User: The target is a histidine kinase from Pseudoxanthomonas, possibly just one domain: MSRPQDEELLLHELRNRINMIGFALHAYRRDQDPAHLDELHDAYEAAVDLLGRLDSHRRPAPKGGSAETPRPTGQA

The starting antibody Fv, numbered sequentially along each chain, is: VH: QVQLVQSGAEVKKPGASVKVSCKASGYLSEESKIHWVRQAPGQRLEWMGWILFYFGLTRYSQKFQDRVTITRDTSTTTAYMELSSLRSEDTAVYYCALSLSGDSGGGMPIWGQGTMVTVSS VL: DIVMTQSPDSLAVSLGERATINCKSSQSLFVPNRGKNYLAWYQQKPGQPPNLLIYWASDRASGVPDRFSGSGSGTDFTLTISSLQAEDVAVYYCHQSYGRTLTFGGGTKVEIK

Computed backbone of the complex, before any changes:
């Protein structure tokens, strides 16, 4: 889980979620459909999760070092 | 214009998994969603989830969220639905469907031909 | 989940007569920012995928005959077939896309009397 390849995959997923937030905002400005805000919120929550996982990946597990059950990652 | 072509029928035993493919021919926009909908014999249509195709964001029905995974491959313009821990009640036709715009409520005008999945002991 | 209730479960209508199908949602499907109800109607014939008839409660999809019309708002919706044709024998489903999860009604089977 601490290999550089795993970190690159997490960074790729994070970039995708950031791009999606921008797209959802543009779509909302176009048509005011609140569904775009729901999608934006989902992308934001996924980005926050990915940032937390990247932070743990770059540092040794602080205590209790157990493998966490994988959360649903964004489908990429 | 856009067509959705699904993989062939599957026969599975209880406890197995199935993965159905849905290939789109033609252009998909950044707003395109591929939905998965199933129908057991003689039963209503059941929505399972969608994927916002190019971004990969998914949303799942609460009934299926613990057993279904929707993915896609942008290089082949193909979506996938994997259903795990199959039971006899999962015997159904599985459809993919496309919503072409970002307009919610605009419906799903394009459907795949369906994939029969039979789960039997 | 938003529960979608259709009535009747089945109906038999003479050729050329009016068929009326009702759909009720457990919460309002009206989106004020859009001025739209996120309700669609589908037709399904045996062995075929569903076919979109109506979206936004009242807009006909491309290629759908004028005899199909949708009406209603909020929680109560109606699909009307003004003059039933033989090719209209099918099961009809309402569908909501207002909620975070999408749901179909139980279907209404339309037959020739």
């Amino acid at each position: 889980m601490s290999r550089p390849q795993d970190e690159e995959l997490l960074l790729h997923e994070l970039r995708n979620r950031i791009n999606m937030i921008g797209f959802a905002l543009h779509a909302y400005r176009r048509d005011q459909d609140p569904a775009h805000l729901d999608e934006l919120h989902d992308a934001y929550e996924a980005a926050v999760d990915l940032l937390g996982r990247l932070d743990s990946h770059r540092r040794p597990a602080p205590k209790g070092g157990s493998a966490e059950t994988p959360r649903p990652t964004g489908q990429a | 214009q856009v067509q959705l072509v699904q993989s062939g029928a599957e026969v599975k035993k209880p406890g197995a998994s199935v993965k159905v493919s849905c290939k789109a021919s033609g252009y998909l926009s950044e707003e395109s969603k591929i939905h998965w909908v199933r129908q057991a014999p003689g039963q209503r249509l059941e929505w399972m989830g969608w994927i916002l195709f190019y971004f990969g964001l998914t949303r799942y029905s609460q009934k299926f969220q613990d057993r279904v995974t929707i993915t896609r491959d942008t290089s082949t313009t193909t979506a996938y639905m994997e259903l795990s821990s199959l039971r006899s009640e999962d015997t159904a036709v599985y459809y993919c469907a496309l919503s072409l715009s970002g307009d919610s409520g605009g419906g799903m005008p394009i459907w795949g031909q369906g994939t029969m999945v039979t789960v039997s002991s | 989940d938003i529960v979608m209730t259709q009535s009747p479960d089945s109906l038999a209508v003479s050729l050329g007569e009016r068929a009326t199908i009702n759909c009720k949602s457990s919460q309002s499907l009206f989106v004020p920012n859009r001025g739209k109800n996120y309700l669609a109607w589908y037709q399904q014939k045996p062995g075929q995928p569903p076919n979109l008839l109506i979206y936004w409660a009242s807009d006909r999809a491309s290629g759908v005959p004028d005899r199909f019309s949708g009406s209603g708002s909020g929680t109560d919706f109606t699909l009307t077939i003004s003059s039933l044709q033989a090719e209209d024998v099918a099961v009809y489903y309402c569908h909501q896309s207002y909620g975070r999860t999408l749901t179909f009604g139980g279907g209404t089977k339309v037959e020739i009397k």

Model: Every gain, loss or unchanged result here, like every structure, is a computational estimate rather than a measurement.

User: The first trial is heavy Leu100→Gly + light Pro32→Ser. Neither original residue keeps contact with the target. How well does the binder bind afterward?

Model: Probably better than before, so this becomes the template. The new residues make no lasting contact either, but light Asn33 and Arg34 now engage target Gln32, and heavy Ser104 rests against target Asp33. Added flexibility may let the loops settle closer, though neither replacement can be credited alone.

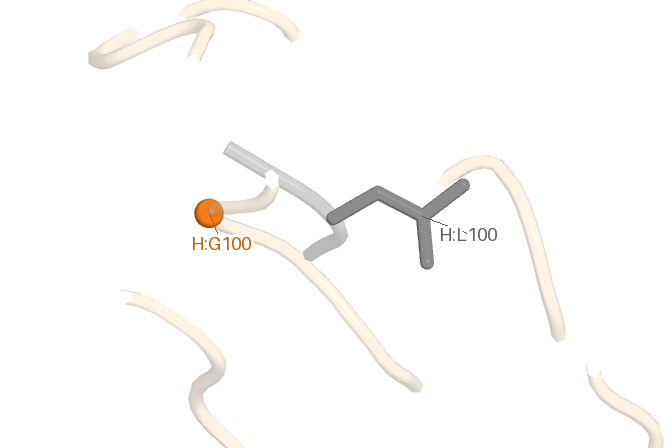
Heavy Leu100→Gly is shown with the old binder overlaid on the new pose, old side chain gray and new orange, with no target residue (otherwise blue) close enough to draw. These views use one predicted model apiece and draw its polar contacts as dashes; a bond that most other predictions lack is treated as absent in the text.

User: Heavy Gly106, in CDR-H3, has no stable partner. Does Gly106→His strengthen binding?

Model: Yes, predicted binding strengthens, and His106 joins the template. The pose shifts, and the histidine hydrogen-bonds to target Asp33 as heavy Ser104 lets go of it. Histidine may be the better-placed donor for that carboxylate.

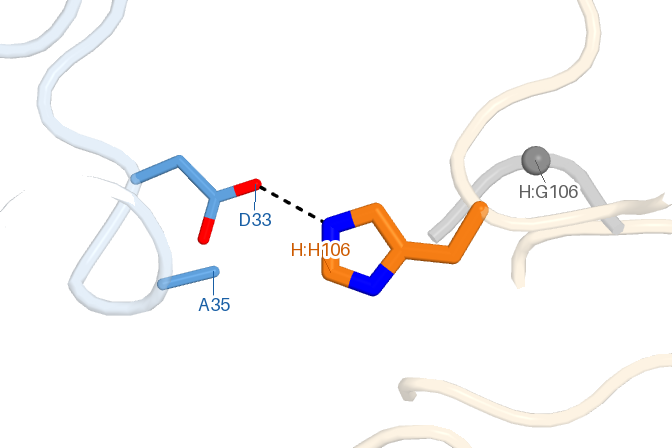
Heavy Gly106→His is shown with target Asp33 and Ala35.

User: Heavy Leu52, in CDR-H2, lies against target Met20. Should we expect Leu52→Met to improve the binder?

Model: No, expect no meaningful change, and the template stays. Methionine keeps that contact and also reaches target Glu39, but the two similarly sized hydrophobic side chains seem interchangeable here.

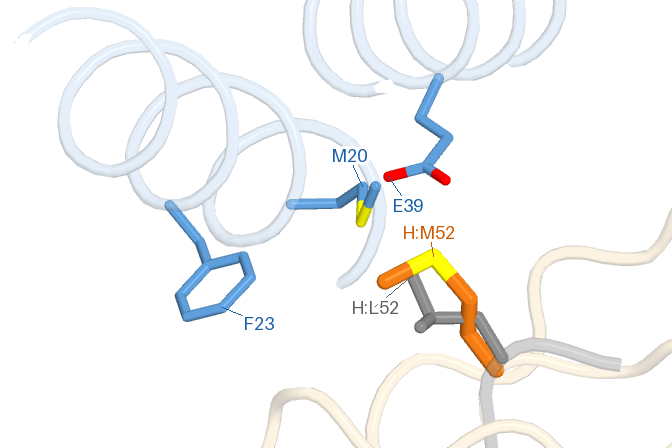
Heavy Leu52→Met is shown with target Met20, Phe23 and Glu39.

User: Heavy Gly56 grazes target Arg17, heavy Thr58 has no regular contact, and heavy Arg59 forms a salt bridge with target Asp42. How is binding after Gly56→His + Thr58→Ile + Arg59→Phe?

Model: Probably weaker, so these are dropped. His56 still grazes target Arg17, Ile58 brushes target Gln75 and Ala76, and Phe59 meets target Gly74. Contacts with the target's tail may be poor compensation for the salt bridge, though any of the three replacements could contribute.

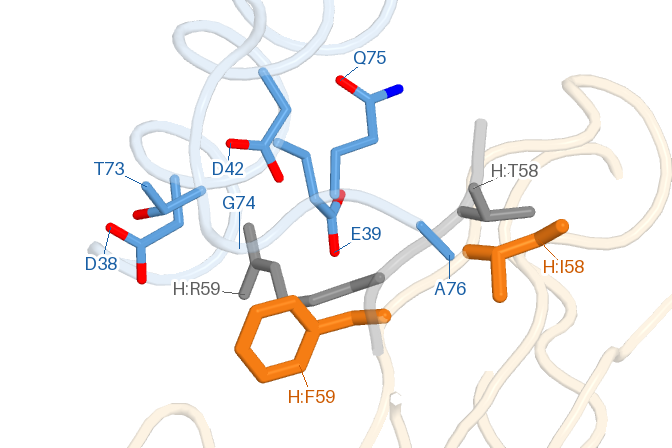
Heavy Arg59→Phe + Thr58→Ile is shown with target Asp38, Glu39, Asp42 and Thr73 through Ala76.

User: Heavy Phe55 sits against target Asn19, Met20 and Phe23, with backbone hydrogen bonds to Asn16 and Arg17. Light Tyr38 hydrogen-bonds to target Asp33. Does heavy Phe55→Ile + light Tyr38→Ser strengthen binding?

Model: No, predicted binding gets far weaker, and the template is unchanged. The variant cannot be placed reliably on the target, so its contacts are unknown. Losing both aromatic side chains plausibly undermines the hydrophobic patch and the polar site at once.

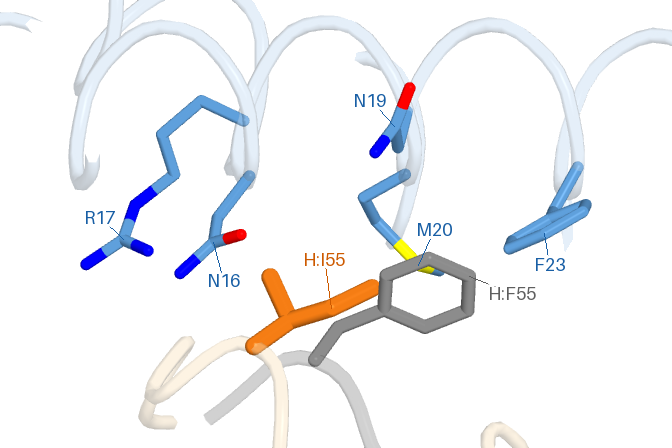
Heavy Phe55→Ile is shown with target Asn16, Arg17, Asn19, Met20 and Phe23.

User: Heavy Leu57 touches target Met20, Glu39 and Asp42, and light Val31 touches target Pro34. Light Arg34 runs along target Asp31 through Pro34, salt-bridging Asp33. Should we expect improvement from heavy Leu57→Pro + light Val31→Pro + light Arg34→Lys?

Model: No, expect a large decline, so none is kept. In a shifted pose, Pro57 retains only target Met20, while Pro31 still meets target Pro34. Lys34 lacks the salt bridge, and light Asn33 loses its hydrogen bond to target Gln32. The prolines may distort their loops, and lysine may not reproduce arginine's broad, flat grip.

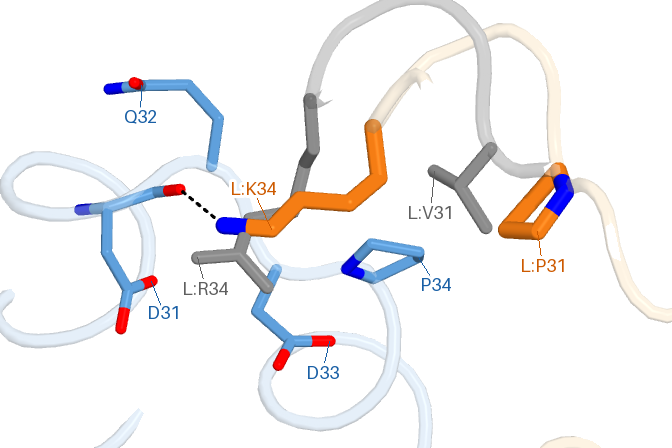
Light Arg34→Lys + Val31→Pro is shown with target Asp31, Gln32, Asp33 and Pro34.

User: Heavy Glu30 leans on target Phe23, and light Arg100 pairs with target Asp42. How well does the binder bind after heavy Glu30→Leu + light Arg100→Val?

Model: Probably much less well, and the template stands. No trustworthy bound arrangement emerges. Removing a positive charge beside an acidic surface could hurt, but this trial cannot separate that from the effect of the leucine.

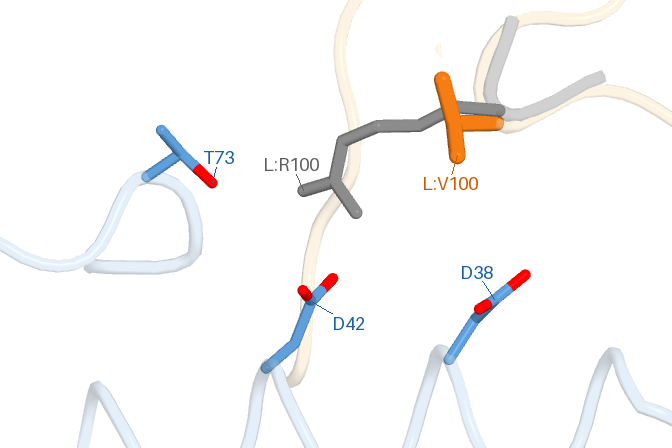
Light Arg100→Val is overlaid on the template's pose, with target Asp38, Asp42 and Thr73.

User: Heavy Ser101, in CDR-H3, makes no persistent contact. Does Ser101→Thr strengthen binding?

Model: No, modelled binding stays about the same, so the template keeps serine. Threonine also stays off the target, presumably leaving its extra methyl group little to do.

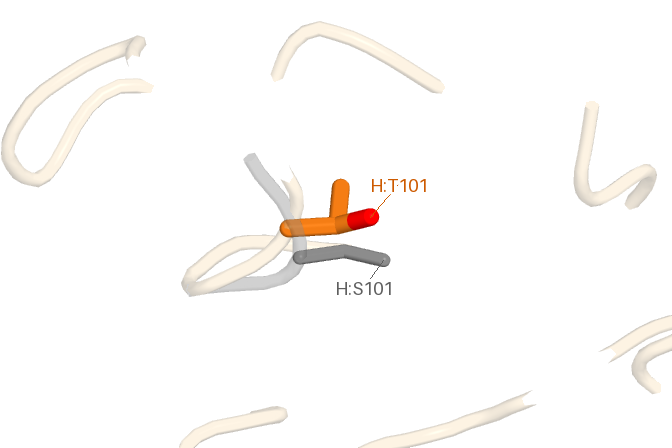
Heavy Ser101→Thr is shown, with no target residue near enough to draw.

User: Heavy Tyr54, in CDR-H2, also lacks a consistent partner. Should we expect Tyr54→Thr to help?

Model: No, expect little difference, and it is not adopted. Threonine only skims target Asn16, and the tyrosine ring appears dispensable for the interface.

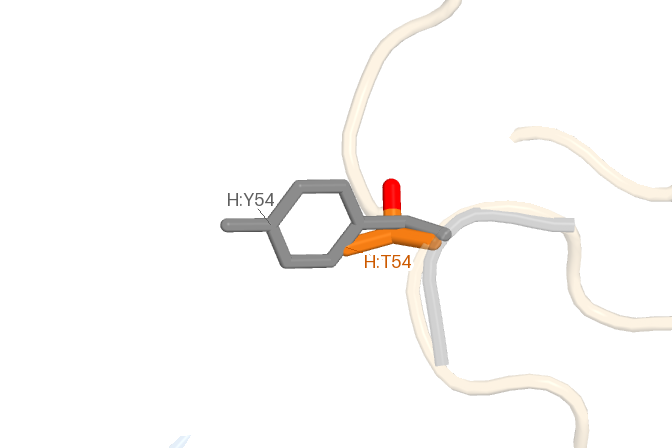
Heavy Tyr54→Thr is shown, with no target residue within drawing range.

User: Heavy Phe55 covers the target's Met20 and Phe23 patch, heavy Arg59 pairs with target Asp42, and light Tyr38 bonds to target Asp33. How is binding after heavy Phe55→Val + heavy Arg59→Thr + light Tyr38→Glu?

Model: Probably far weaker, so all three are discarded. There is no dependable pose to inspect. Chemically, valine offers less surface, threonine cannot form a salt bridge, and glutamate may repel target Asp33.

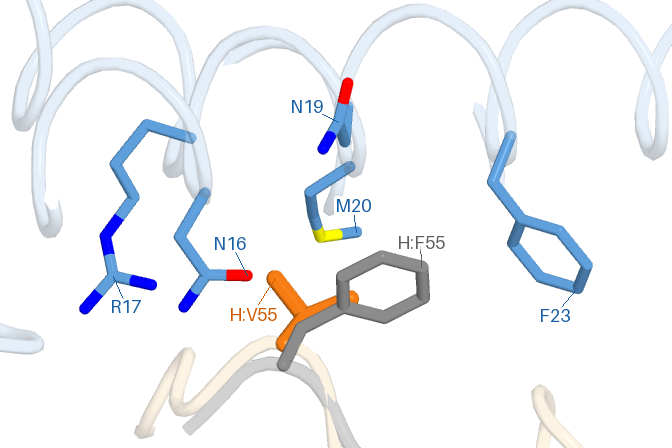
Heavy Phe55→Val is overlaid on the template's pose, with target Asn16, Arg17, Asn19, Met20 and Phe23.

User: Heavy Leu52 contacts target Met20, while heavy Ser101 has no firm contact. Does combining Leu52→Met + Ser101→Thr strengthen binding?

Model: No, predicted binding is about the same, and the template holds. Met52 again touches target Met20 and Glu39, and Thr101 finds no partner. Together they seem as neutral as they are separately.

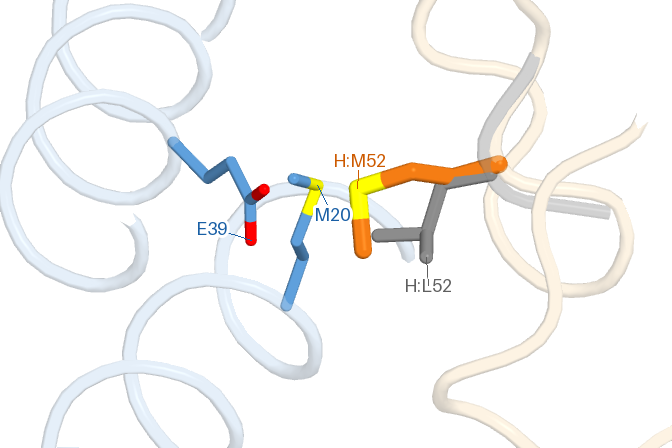
Heavy Leu52→Met is shown with target Met20 and Glu39.

User: Among heavy Leu52, Thr58 and Ser101, only the leucine steadily touches the target, at Met20. Should we expect improvement from Leu52→Met + Thr58→Pro + Ser101→Thr?

Model: Yes, improvement is expected, and all three enter the template. Met52 now spans target Met20, Phe23 and Glu39. Heavy Leu57 gains target Arg17 and Ala43, although it and heavy Trp50 lose target Glu39, and heavy Phe55 loses its bond to target Asn16.

Since the other two replacements are neutral together, Pro58 makes the difference in this combination. Like Thr101, it has no sustained target contact, so it may work by stiffening CDR-H2 and repositioning its neighbors.

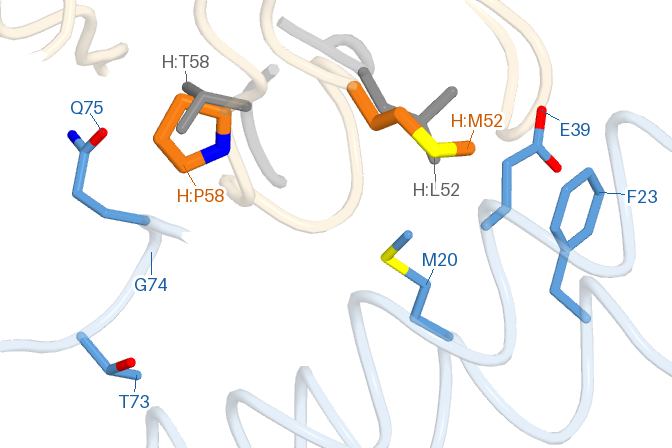
Heavy Leu52→Met + Thr58→Pro is shown with target Met20, Phe23, Glu39 and Thr73 through Gln75.

User: Heavy Gly56 only just reaches target Arg17. Does Gly56→Phe strengthen binding?

Model: No, computed binding gets weaker, so glycine stays. The ring lies against target Glu13, Asn16 and Arg17, but heavy Met52 loses target Phe23. Bulk here may disturb the loop's fit, which would also agree with the decline in the trial containing His56.

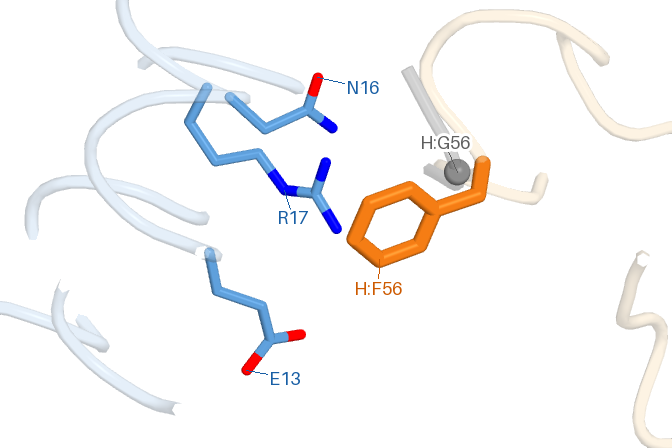
Heavy Gly56→Phe is shown with target Glu13, Asn16 and Arg17.

User: Heavy Glu30, in CDR-H1, rests on target Phe23. How well does the binder bind after Glu30→Asp?

Model: Probably about as well as before, and the template keeps glutamate. The shorter acid still reaches target Phe23. Heavy Glu31 loses its salt bridge to target Arg30, suggesting that this pairing contributes little.

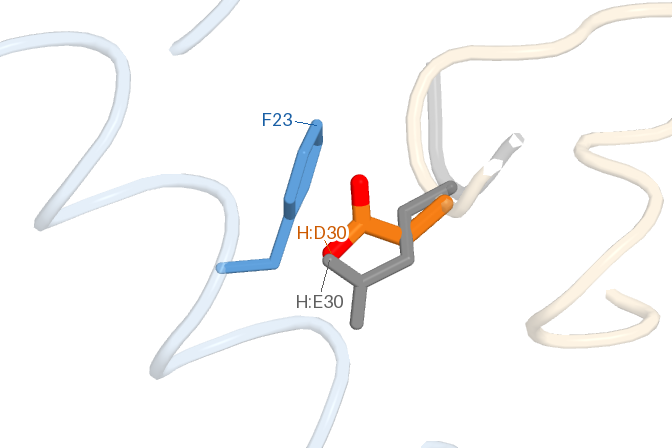
Heavy Glu30→Asp is shown with target Phe23.

User: Light Arg100, in CDR-L3, salt-bridges target Asp42. Should we expect Arg100→His to improve the binder?

Model: No, expect no real change, so arginine remains. Histidine touches and hydrogen-bonds to target Asp38, which also gains a salt bridge from heavy Arg59. These contacts may offset the lost one.

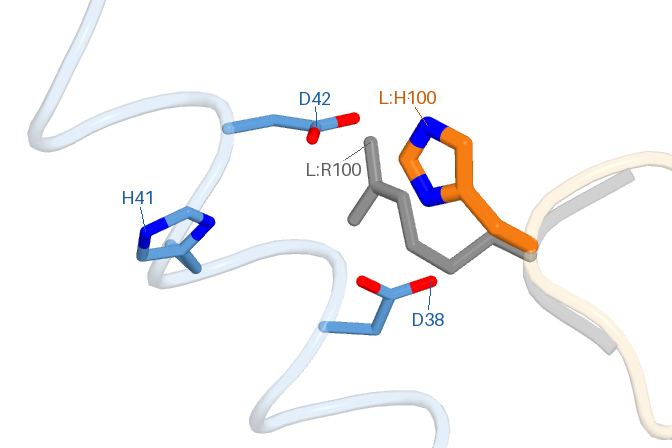
Light Arg100→His is shown with target Asp38, His41 and Asp42.

User: Which design is best overall?

Model: The current template, predicted to bind far better than the start. It carries heavy Leu52→Met + Thr58→Pro + Leu100→Gly + Ser101→Thr + Gly106→His and light Pro32→Ser: VH: QVQLVQSGAEVKKPGASVKVSCKASGYLSEESKIHWVRQAPGQRLEWMGWIMFYFGLPRYSQKFQDRVTITRDTSTTTAYMELSSLRSEDTAVYYCALSGTGDSGHGMPIWGQGTMVTVSS VL: DIVMTQSPDSLAVSLGERATINCKSSQSLFVSNRGKNYLAWYQQKPGQPPNLLIYWASDRASGVPDRFSGSGSGTDFTLTISSLQAEDVAVYYCHQSYGRTLTFGGGTKVEIK

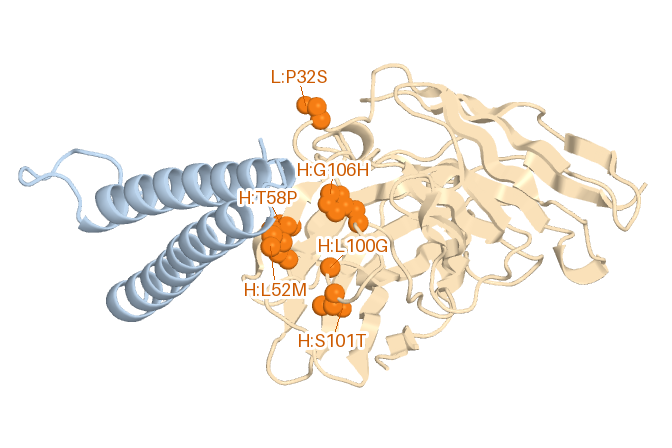
The final complex is shown with the target pale blue, the binder pale orange and side chains that differ from the start as orange spheres.

User: What does this target want from a binder?

Model: The predictions favor hydrophobic side chains at heavy Met52, Phe55 and Leu57 over the target's helical Met20 and Phe23, with glycine at heavy 56 and proline at heavy 58 apparently shaping that loop. Around the target's loop residue Asp33, they favor hydrogen-bond donors and positive charge, supplied by heavy His106, light Tyr38 and light Arg34. Along the target's acidic helix, heavy Lys33 pairs with Glu39, and heavy Arg59 and light Arg100 pair with Asp42, though histidine is tolerated at light 100.

They disfavor bulk at heavy 56, even when it adds contacts. They also disfavor combinations that shrink heavy Phe55 and light Tyr38, or that remove interface arginines while adding hydrophobic residues or prolines at contact positions, although the individual costs remain unresolved.